# Nanobody mutants at the interface with RNA 2',3'-cyclic phosphodiesterase

Target, bacterial RNA 2',3'-cyclic phosphodiesterase: MRPLKEVRLFFALWPDQDVRNQVFENLKRVNLDLDQCRLVAASNIHLTLHFIGNTSIAEMKCMDVQARLVNADPFKLTLDYSGYFKKPKVLWFGCQAAPQQLFKLQRSLGQRIAQCAYEPESRPYSPHLTVARKVNRAPESTPFDPVHWAVNRFVLVESISISGEVRYEVVNSFPLPGD

Starting nanobody, numbered sequentially along the chain: QVQLQESGGGLVMTGGSLRLSCAVSGRTSSIDSIAWFRQAPGKEREFVSGMIEYIGKTYSADSVKDRFTISRDKTKNTVYLQMNSLKPEDTAVYYCAAATSGDFYRITDPSSYQYWGQGTQVTVSS

A model of the two together, with the target as the first chain:
Amino acid sequence: MRPLKEVRLFFALWPDQDVRNQVFENLKRVNLDLDQCRLVAASNIHLTLHFIGNTSIAEMKCMDVQARLVNADPFKLTLDYSGYFKKPKVLWFGCQAAPQQLFKLQRSLGQRIAQCAYEPESRPYSPHLTVARKVNRAPESTPFDPVHWAVNRFVLVESISISGEVRYEVVNSFPLPGD
Amino acid sequence: QVQLQESGGGLVMTGGSLRLSCAVSGRTSSIDSIAWFRQAPGKEREFVSGMIEYIGKTYSADSVKDRFTISRDKTKNTVYLQMNSLKPEDTAVYYCAAATSGDFYRITDPSSYQYWGQGTQVTVSS
């Protein structure tokens, strides 16, 4: 039996240009070793909700159907914290206290897509927006201007590997209903 | 698609100055970074100076950081390399390169760049 074609997927909040510009204003103030670190491409900045990984096209269609059934209100997300994960050597932006609406969205989406061949992570969700990896030492603390993000949709993203490079493509978008 | 065209190379005396230009066309809004590389005969292509567009930061190799300055004129879609106090060791073909896609990139690594110009010769005589 031949293996079925696989796709590599994740669900995320995907910023518009205004949100990206606010992220970039903060990133420019960080003193990074530019000869060593790897920057996240400007168009690929995101905040992950669920990492799916490799799965089948049939399961992707299942997740698309289930994600459309998510019923969560739009909310405001404020990024106000710059963090560093020492072991993976990742610089990220996030929230000192993330809004409950973000946790509710992440949990509701997880419950929906668990009906597909996906087992949601049992560990607490730690929202973060990665801006650089291979950051060999924690950057000096710098002032952080809050990033104001009106969240009114989430997306399904395919991670495509071509000749050792990874590219993200938004496969589908799921608006959050107002009122 | 991005197209890059270098100009401004030539012959210059030791201690002189030269300004290279890189005309950028096509899908310019997708460019994350533009950099200059150079390759002398018999040597590997090496990073000279680069600019990270979306955060407005520049970085130059130690061998040139006091003498070369990268800059951009957005109205002309042109990136410049101002080269001062030139030395015979600066003799090389200079290439302009652009990074547009991928998940992560490193500014000094040629493999991070998807688009390359044809190169312009700089020759510094004694």
């Amino acid at each position: 039996m031949r293996p079925l074609k696989e796709v590599r997927l994740f669900f995320a909040l995907w910023p518009d240009q205004d949100v990206r510009n606010q992220v970039f204003e903060n990133l420019k103030r960080v003193n990074l070793d530019l000869d060593q670190c790897r920057l996240v491409a400007a168009s690929n900045i995101h905040l992950t909700l669920h990492f799916i990984g490799n799965t089948s096209i049939a399961e992707m269609k299942c997740m698309d159907v289930q994600a459309r059934l998510v019923n969560a209100d739009p909310f405001k997300l404020t990024l106000d914290y710059s963090g560093y994960f020492k072991k993976p050597k990742v610089l990220w932006f996030g929230c000192q206290a993330a809004p409950q609406q973000l946790f509710k969205l992440q949990r509701s989406l997880g419950q929906r897509i668990a009906q597909c061949a996906y087992e949601p992570e049992s560990r607490p969700y730690s929202p973060h927006l990665t801006v650089a990896r291979k950051v060999n030492r924690a950057p000096e603390s710098t002032p952080f201007d809050p990033v104001h993000w009106a969240v009114n949709r989430f997306v399904l993203v395919e991670s495509i590997s071509i000749s050792g490079e990874v590219r993200y493509e938004v496969v589908n978008s799921f608006p959050l209903p107002g009122d | 698609q991005v197209q890059l065209q270098e100009s401004g190379g030539g012959l210059v005396m030791t201690g002189g100055s030269l300004r290279l230009s890189c005309a950028v066309s096509g899908r310019t809004s997708s460019i994350d970074s533009i950099a200059w590389f150079r390759q002398a005969p018999g040597k590997e292509r090496e990073f000279v100076s680069g600019m990270i567009e979306y955060i407005g930061k520049t970085y130059s190799a130690d061998s040139v950081k006091d003498r070369f300055t990268i800059s951009r004129d957005k109205t002309k879609n042109t990136v410049y390399l101002q080269m001062n106090s030139l030395k015979p060791e600066d003799t090389a073909v200079y290439y302009c390169a652009a990074a547009t896609s991928g998940d992560f990139y490193r500014i000094t690594d040629p493999s991070s760049y998807q688009y390359w110009g044809q190169g312009t010769q700089v020759t510094v005589s004694s």

All structures were computer models, and every effect on binding was predicted from those models rather than measured.

## CDR2 and the target's hydrophobic patch

The first mutant combined I52F, Y54L and S111V. Binder I52 rested on target L34 and L39, while binder Y54 lay against target F24 and A42 and hydrogen-bonded to the V40 backbone. S111 had no consistent contact. The mutant ranked far below the starting design, and no reliable pose emerged. Added bulk at 52 or the loss of the tyrosine could have been responsible, but the three mutations could not be separated.

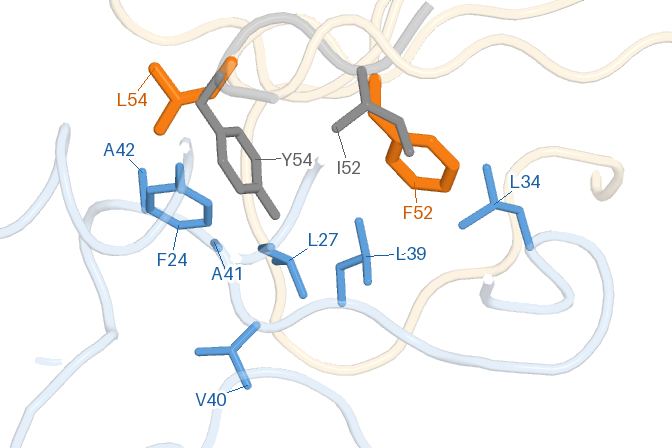
Binder Y54L and I52F near target F24, L34, L39, V40 and A42, with old side chains in gray, new ones in orange and target residues in blue. Each close-up shows one of several predicted models, with close polar atoms joined by dashes; the text follows the consensus of the predictions, so the two can differ.

I52Y alone put an aromatic ring where isoleucine had met target L34 and L39. The mutation was computed to be strongly unfavorable, again leaving the binder without a dependable pose. Both mutants with a ring at 52 had now behaved this way, suggesting that the space beside the two leucines suited a compact aliphatic side chain.

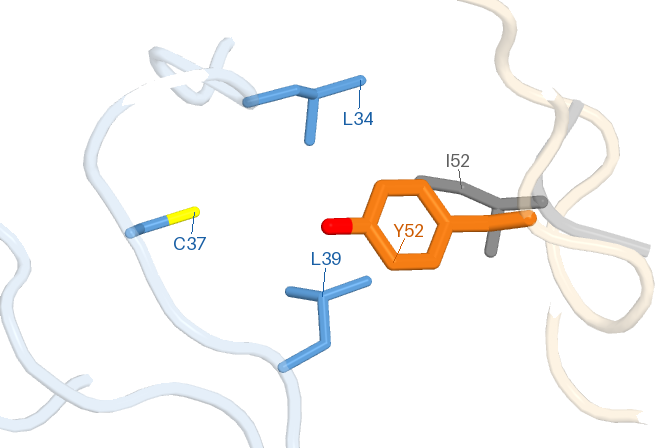
Binder I52Y beside target L34, C37 and L39.

## CDR3 and the strands around target R38

S112D replaced a CDR3 serine that had no regular contact with the target. The modelled interface improved, and this mutant became the running best. D112 formed a salt bridge with target R38. Nearby, binder F104 gained a backbone hydrogen bond to R38 and contacts with target T130 and A132, although binder D103 let go of target Y168 and binder K57 of target L34. The benefit probably came from placing a negative charge beside an arginine that also had the binder's positive R106 close by.

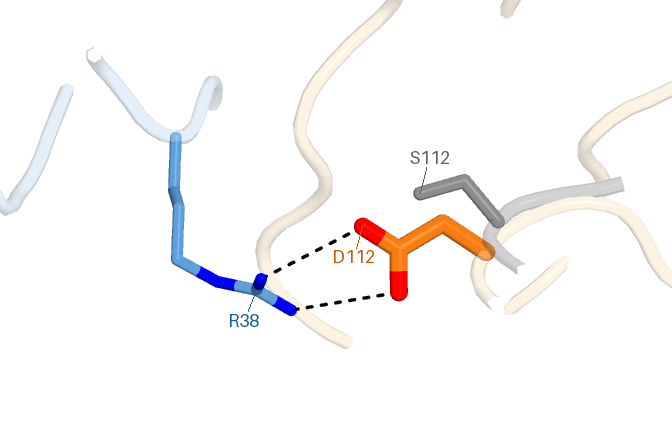
Binder S112D with target R38.

D103K and F104Y were tested together. Binder D103 touched target V166 and shared a backbone hydrogen bond with it, and binder F104 nestled among target R38, L39, V40, T130, A132 and R133. The pair ranked lower than the running best. K103 kept the V166 contacts and reached target A41 and Y168, but Y104 lost R38, T130 and A132. Either a poorly accommodated hydroxyl or a positive charge near the target's arginines might have explained the decline.

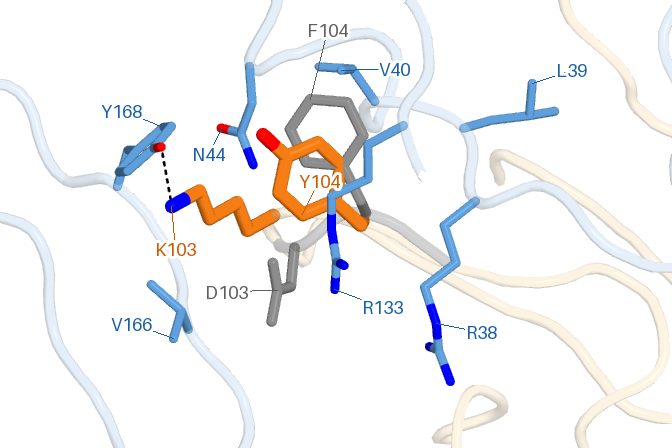
Binder F104Y and D103K among target R38, L39, V40, R133, V166 and Y168.

The next mutant carried D103M, Y105W and D112Q. In the running best, D103 met target V166, Y105 lay on target L39 and paired with its backbone, and D112 held the salt bridge to target R38. These mutations were predicted to destabilize the complex greatly. W105 retained L39 and added target A41, while M103 exchanged its backbone bond to V166 for one to A41. Q112 only grazed R38. Losing the salt bridge was a plausible cause, though the other two mutations may have contributed.

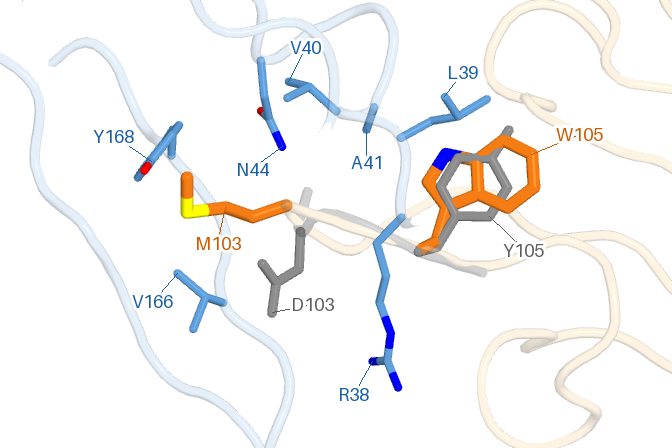
Binder D103M and Y105W near target L39, A41, V166 and Y168.

F104Y was then paired with D112S, altering both the ring that sat between target R38 and R133 and the aspartate that bridged to R38. The modelled interface deteriorated sharply. S112 made no lasting contact, and Y104 lost target T130 and A132 along with the backbone bond to R38. Because D112S exactly undid the earlier gain, the missing charge likely accounted for part of the drop.

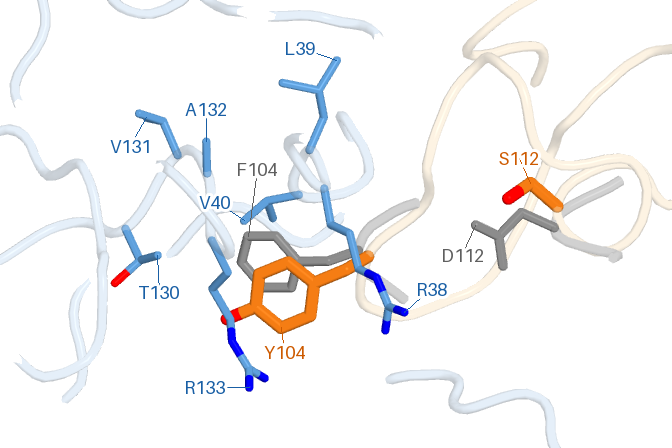
Binder F104Y and D112S with target R38, T130, A132 and R133.

## CDR1, CDR2 and the target's K28–D35 stretch

D32F, K57Y and Y59F changed three polar side chains. Binder D32 touched target A41 and hydrogen-bonded to the A42 backbone, binder K57 bonded to the backbone of target K28 and V30, and binder Y59 leaned on target L34 and D35. This mutant ranked much lower, and its placement on the target was uncertain. Phenylalanine could not have supplied the side-chain bond at 32, and tyrosine was an unlikely substitute for a flexible lysine serving two backbone carbonyls, but no single cause was established.

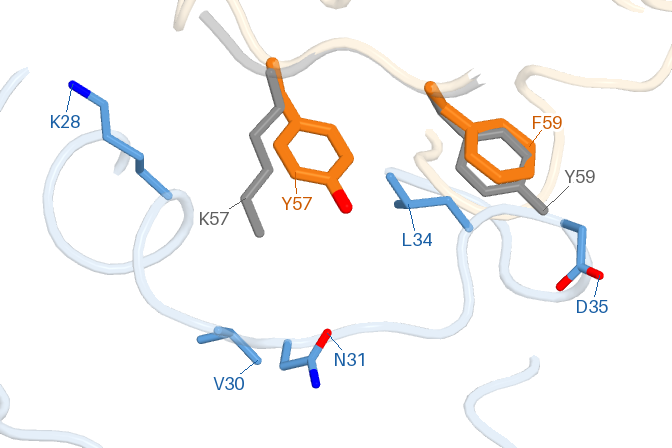
Binder K57Y and Y59F, laid onto the earlier design's pose, beside target K28, V30, L34 and D35.

## The middle of CDR3 and target L34, L39 and R133

F104E and Y105F altered neighboring aromatics. Binder F104 was in contact with both target R38 and R133, among other residues, and binder Y105 lay along target L39. The combination was computed to be favorable and was carried forward as the running best. E104 gave up the ring's contacts with target L39, V40, T130 and A132 but formed salt bridges with both arginines. F105 kept the tyrosine's packing and backbone pairing. Charge complementarity at 104 was the likelier explanation, although neither mutation was tested alone.

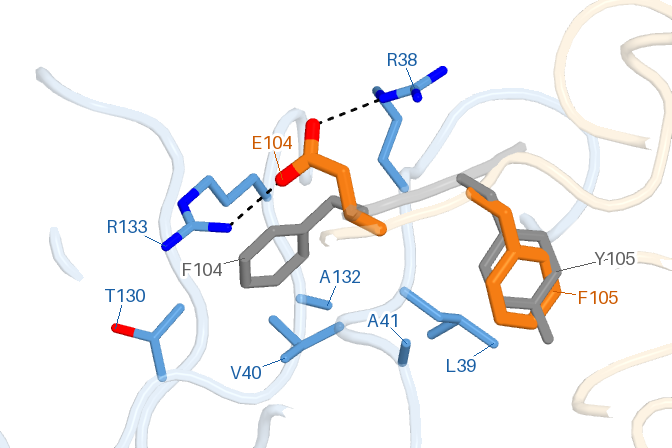
Binder F104E and Y105F with target R38, L39 and R133.

F105Y restored the hydroxyl on the ring over target L39, and the accompanying I107P replaced an isoleucine that touched target L34. The ranking fell steeply. Y105 made the same contacts as phenylalanine, whereas P107 met L39 instead of L34. Binder K57, Y59 and R106 also lost their packing against target K28, D35 and Q36, respectively. The rigid proline may have reshaped the loop, making it the stronger suspect.

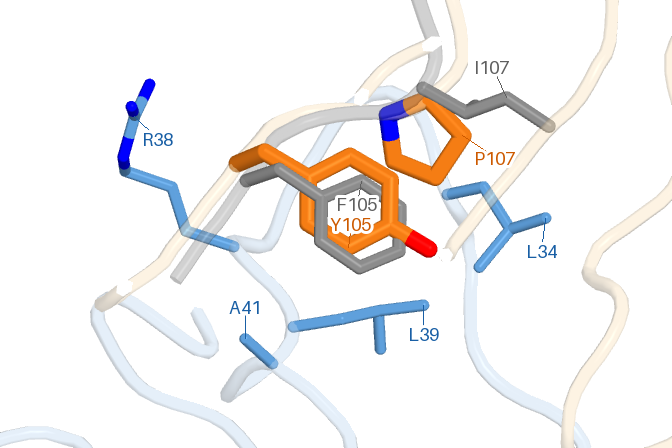
Binder F105Y and I107P near target L34 and L39.

S101G, D103E and I107L came next. Binder S101 only brushed target R167, and I107 rested on target L34. Binder D103 now paired with the backbone of target A41 and V166, touched V166 and Y168, and hydrogen-bonded to Y168. The mutant ranked about level with the running best, which was kept. The longer E103 preserved these contacts and added a salt bridge to target R133, while G101 and L107 touched the target only lightly. The extra salt bridge thus brought no evident net benefit.

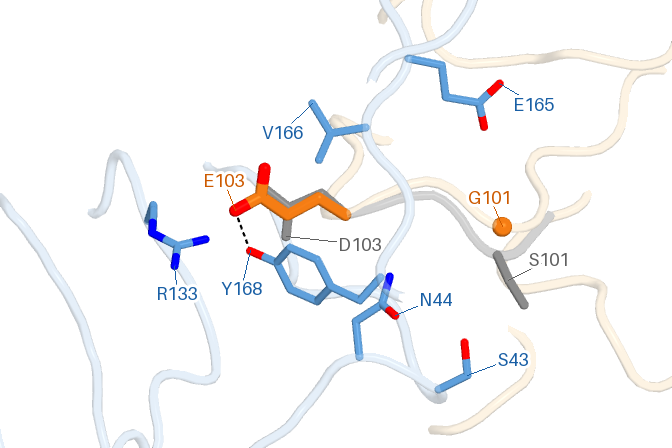
Binder D103E and S101G near target N44, R133, E165, V166 and Y168.

D103A and I107R removed the carboxylate beside target V166 and Y168 and put a charge in place of the isoleucine on target L34. Together they were predicted to be highly destabilizing, and the model gave no trustworthy pose. Arginine was probably a poor partner for leucine, and both mutations made CDR3 more positive where it faced a pair of target arginines.

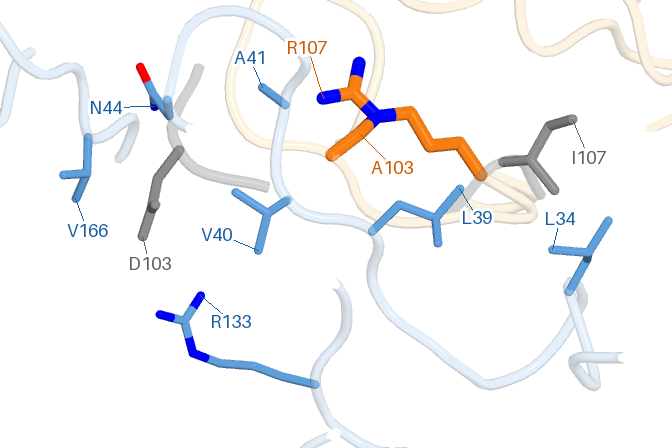
Binder D103A and I107R, superimposed on the earlier design's pose, near target L34, A41, R133 and V166.

## CDR1, CDR2 and the target's F24–K28 helix

Another mutant combined D32F, Y54W and I55Y. Binder D32 and Y54 hydrogen-bonded to the backbone of target A42 and V40, respectively, and binder I55 sat against target F24, L27 and K28. The modelled interface deteriorated substantially. F32 made no steady contact. W54 reached target L27 and L39 but lost the V40 bond, and Y55 left F24 while gaining target L34 and a bond to the V30 backbone. Binder I52 lost both its leucine partners, and binder K57 its bond to V30. The larger rings appeared to displace existing contacts as they made their own.

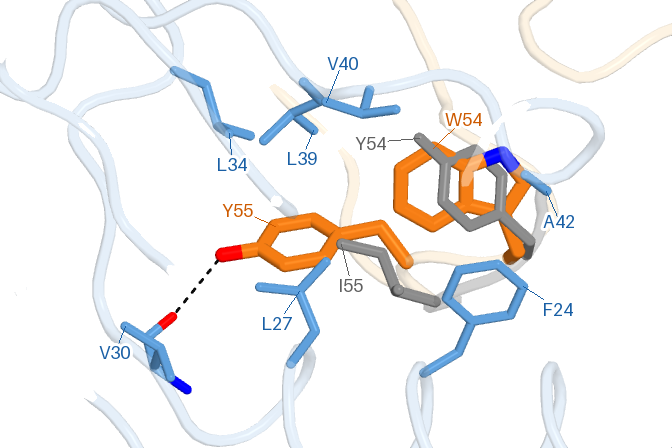
Binder Y54W and I55Y against target F24, L27, V30, L34, L39 and V40.

## CDR3 and CDR1 across target L34, A41 and V166

I107L was tested by itself, shifting the branch point of the side chain that met target L34. It was computed to be essentially neutral, so the running best stood. L107 barely reached L34, but binder K57 picked up that residue and binder T108 bonded to the backbone of target D35. These small changes may have offset one another.

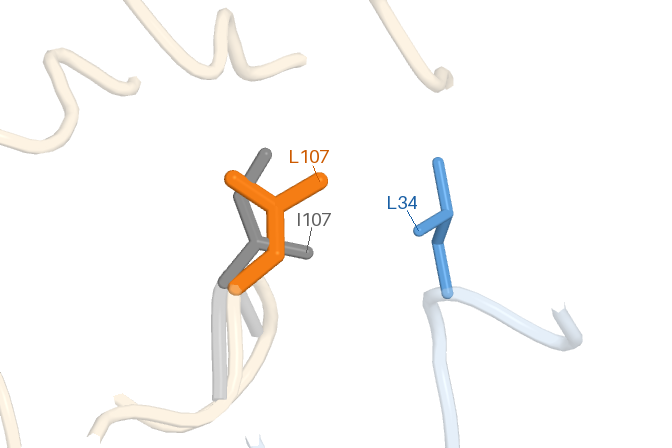
Binder I107L beside target L34.

D103E was then combined with I107L, lengthening the acid beside target V166 and Y168 while again changing the contact with target L34. The ranking hardly moved, and neither mutation was kept. E103 bridged to target R133 and gained a backbone bond to target N44, while L107 again sat loosely. Binder E104 already paired with R133, which perhaps left little for a second acid to add.

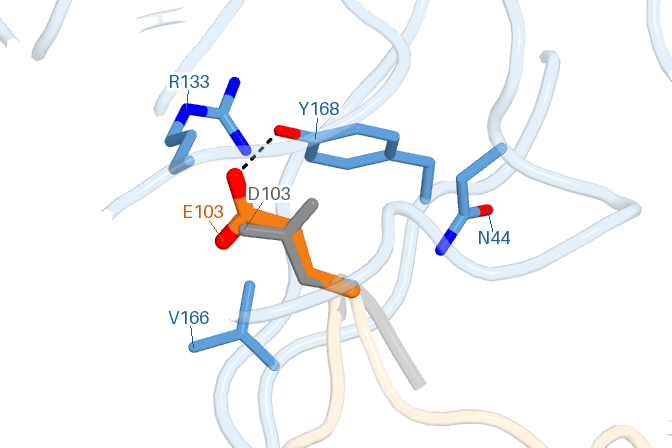
Binder D103E with target N44, R133, V166 and Y168.

The following mutant carried D32N along with D103E and I107L. Binder D32 touched target A41 and the A42 backbone, D103 met target V166 and Y168, and I107 met target L34. No appreciable change in stability was predicted, and the running best remained. N32 reproduced the aspartate's contacts, suggesting that this position needed no charge. L107 stayed loose, and this time E103 formed no salt bridge to R133.

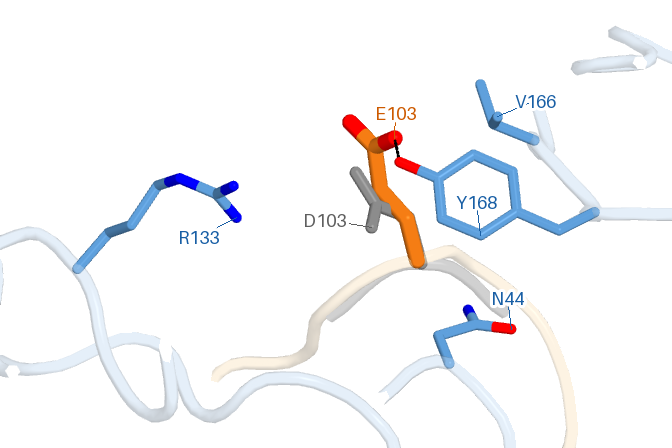
Binder D103E in the D32N and I107L background, near target R133, V166 and Y168.

D103G, F105V and D109E were introduced together. Binder D103 engaged target A41, V166 and Y168, binder F105 covered target L39, and binder D109 just brushed target R38. This set was computed to be unfavorable. G103 kept only the backbone bond to A41. V105 still paired with the L39 backbone but packed against A41 instead, and E109 had no stable contact. Binder D32 also lost its hold on the target. The smaller residues at 103 and 105 probably left the strands less well covered.

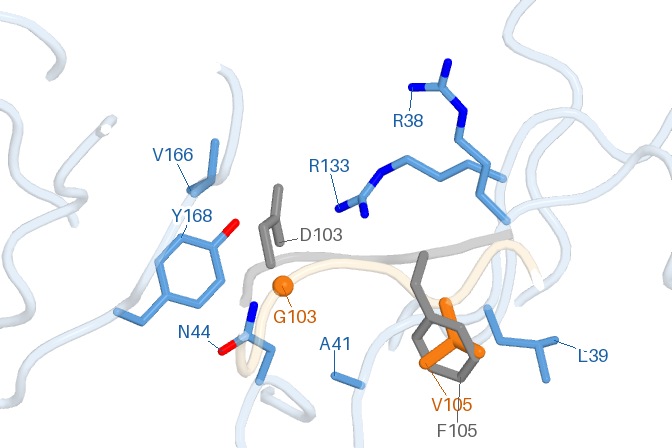
Binder D103G and F105V near target L39, A41, V166 and Y168.

D32N and D103E were next combined with A99I. Binder D32 lay at target A41 and A42, and D103 at target A41, V166 and Y168, while binder A99 had no persistent target contact. The mutant ranked higher and became the running best. N32 kept the aspartate's contacts, E103 lost the hydrogen bond to Y168, binder F105 gained A41, and I99 still made no steady contact. These contacts did not explain the gain. Since D32N and D103E had been neutral alongside I107L, attention fell on A99I, which might have supported CDR3 from within, but it was never isolated.

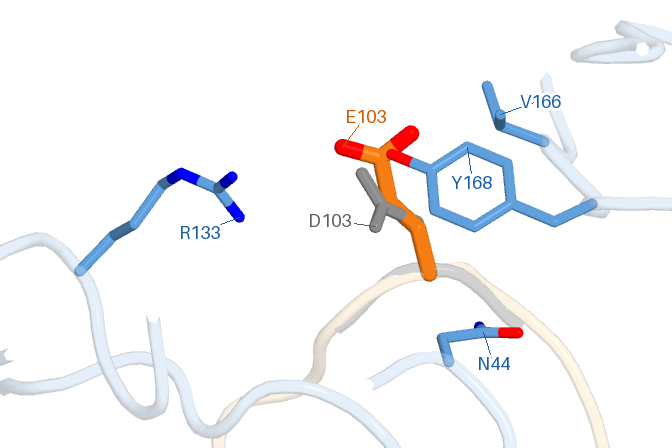
Binder D103E in the D32N and A99I background, near target N44, V166 and Y168.

E103D and I107L were applied to this design, shortening the acid against target V166 and Y168 and swapping the isoleucine on target L34. The modelled interface was about as good as before, and the running best was retained. D103 recovered the hydrogen bond to Y168, and L107 again only skimmed L34. The two acids seemed largely interchangeable at 103.

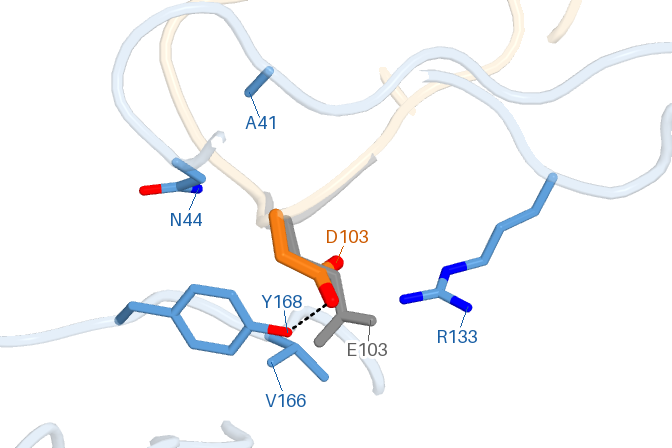
Binder E103D with target A41, V166 and Y168.

## The whole interface

The best design overall carried D32N, A99I, D103E, F104E, Y105F and S112D. It ranked far above the starting nanobody, and its interface was predicted with confidence.

Final sequence: QVQLQESGGGLVMTGGSLRLSCAVSGRTSSINSIAWFRQAPGKEREFVSGMIEYIGKTYSADSVKDRFTISRDKTKNTVYLQMNSLKPEDTAVYYCAAITSGEEFRITDPSDYQYWGQGTQVTVSS

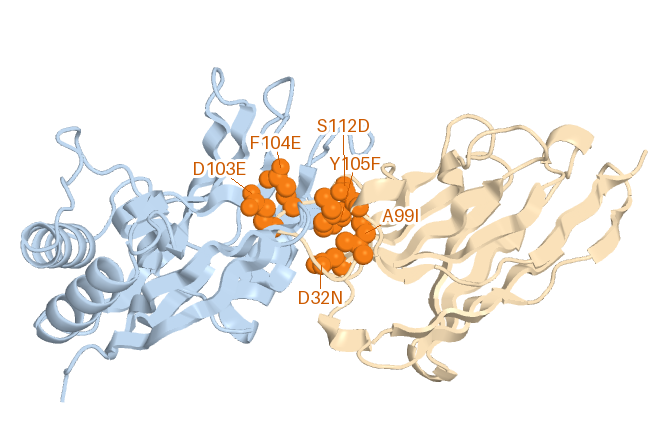
The final complex, with the target in pale blue, the binder in pale orange and the side chains that differ from the start as orange spheres.

The predictions favored acidic side chains facing target R38 and R133. Aspartate at binder 112 had the clearest support, having helped as a single mutation, and glutamate at 104 reached both arginines. Binder 103 and 105 anchored CDR3 through backbone bonds to target A41, V166 and L39. Either acid suited 103, and the best design had phenylalanine covering L39 from 105. At the edges, asparagine or aspartate served at 32, isoleucine or leucine served at 107, and isoleucine at 99 was a possible indirect help.

On the target's hydrophobic patch of F24, L27, L34 and L39, the predictions favored the original CDR2: compact isoleucines at 52 and 55, with Y54 and K57 bonding to the target backbone and Y59 beside L34 and D35. They argued against an aromatic ring at 52 and against giving up the acid at 112. On evidence from combined mutations only, they also disfavored extra aromatic bulk at 32, 54, 55 or 57, a non-acidic residue at 103, tyrosine at 104, and proline or arginine at 107.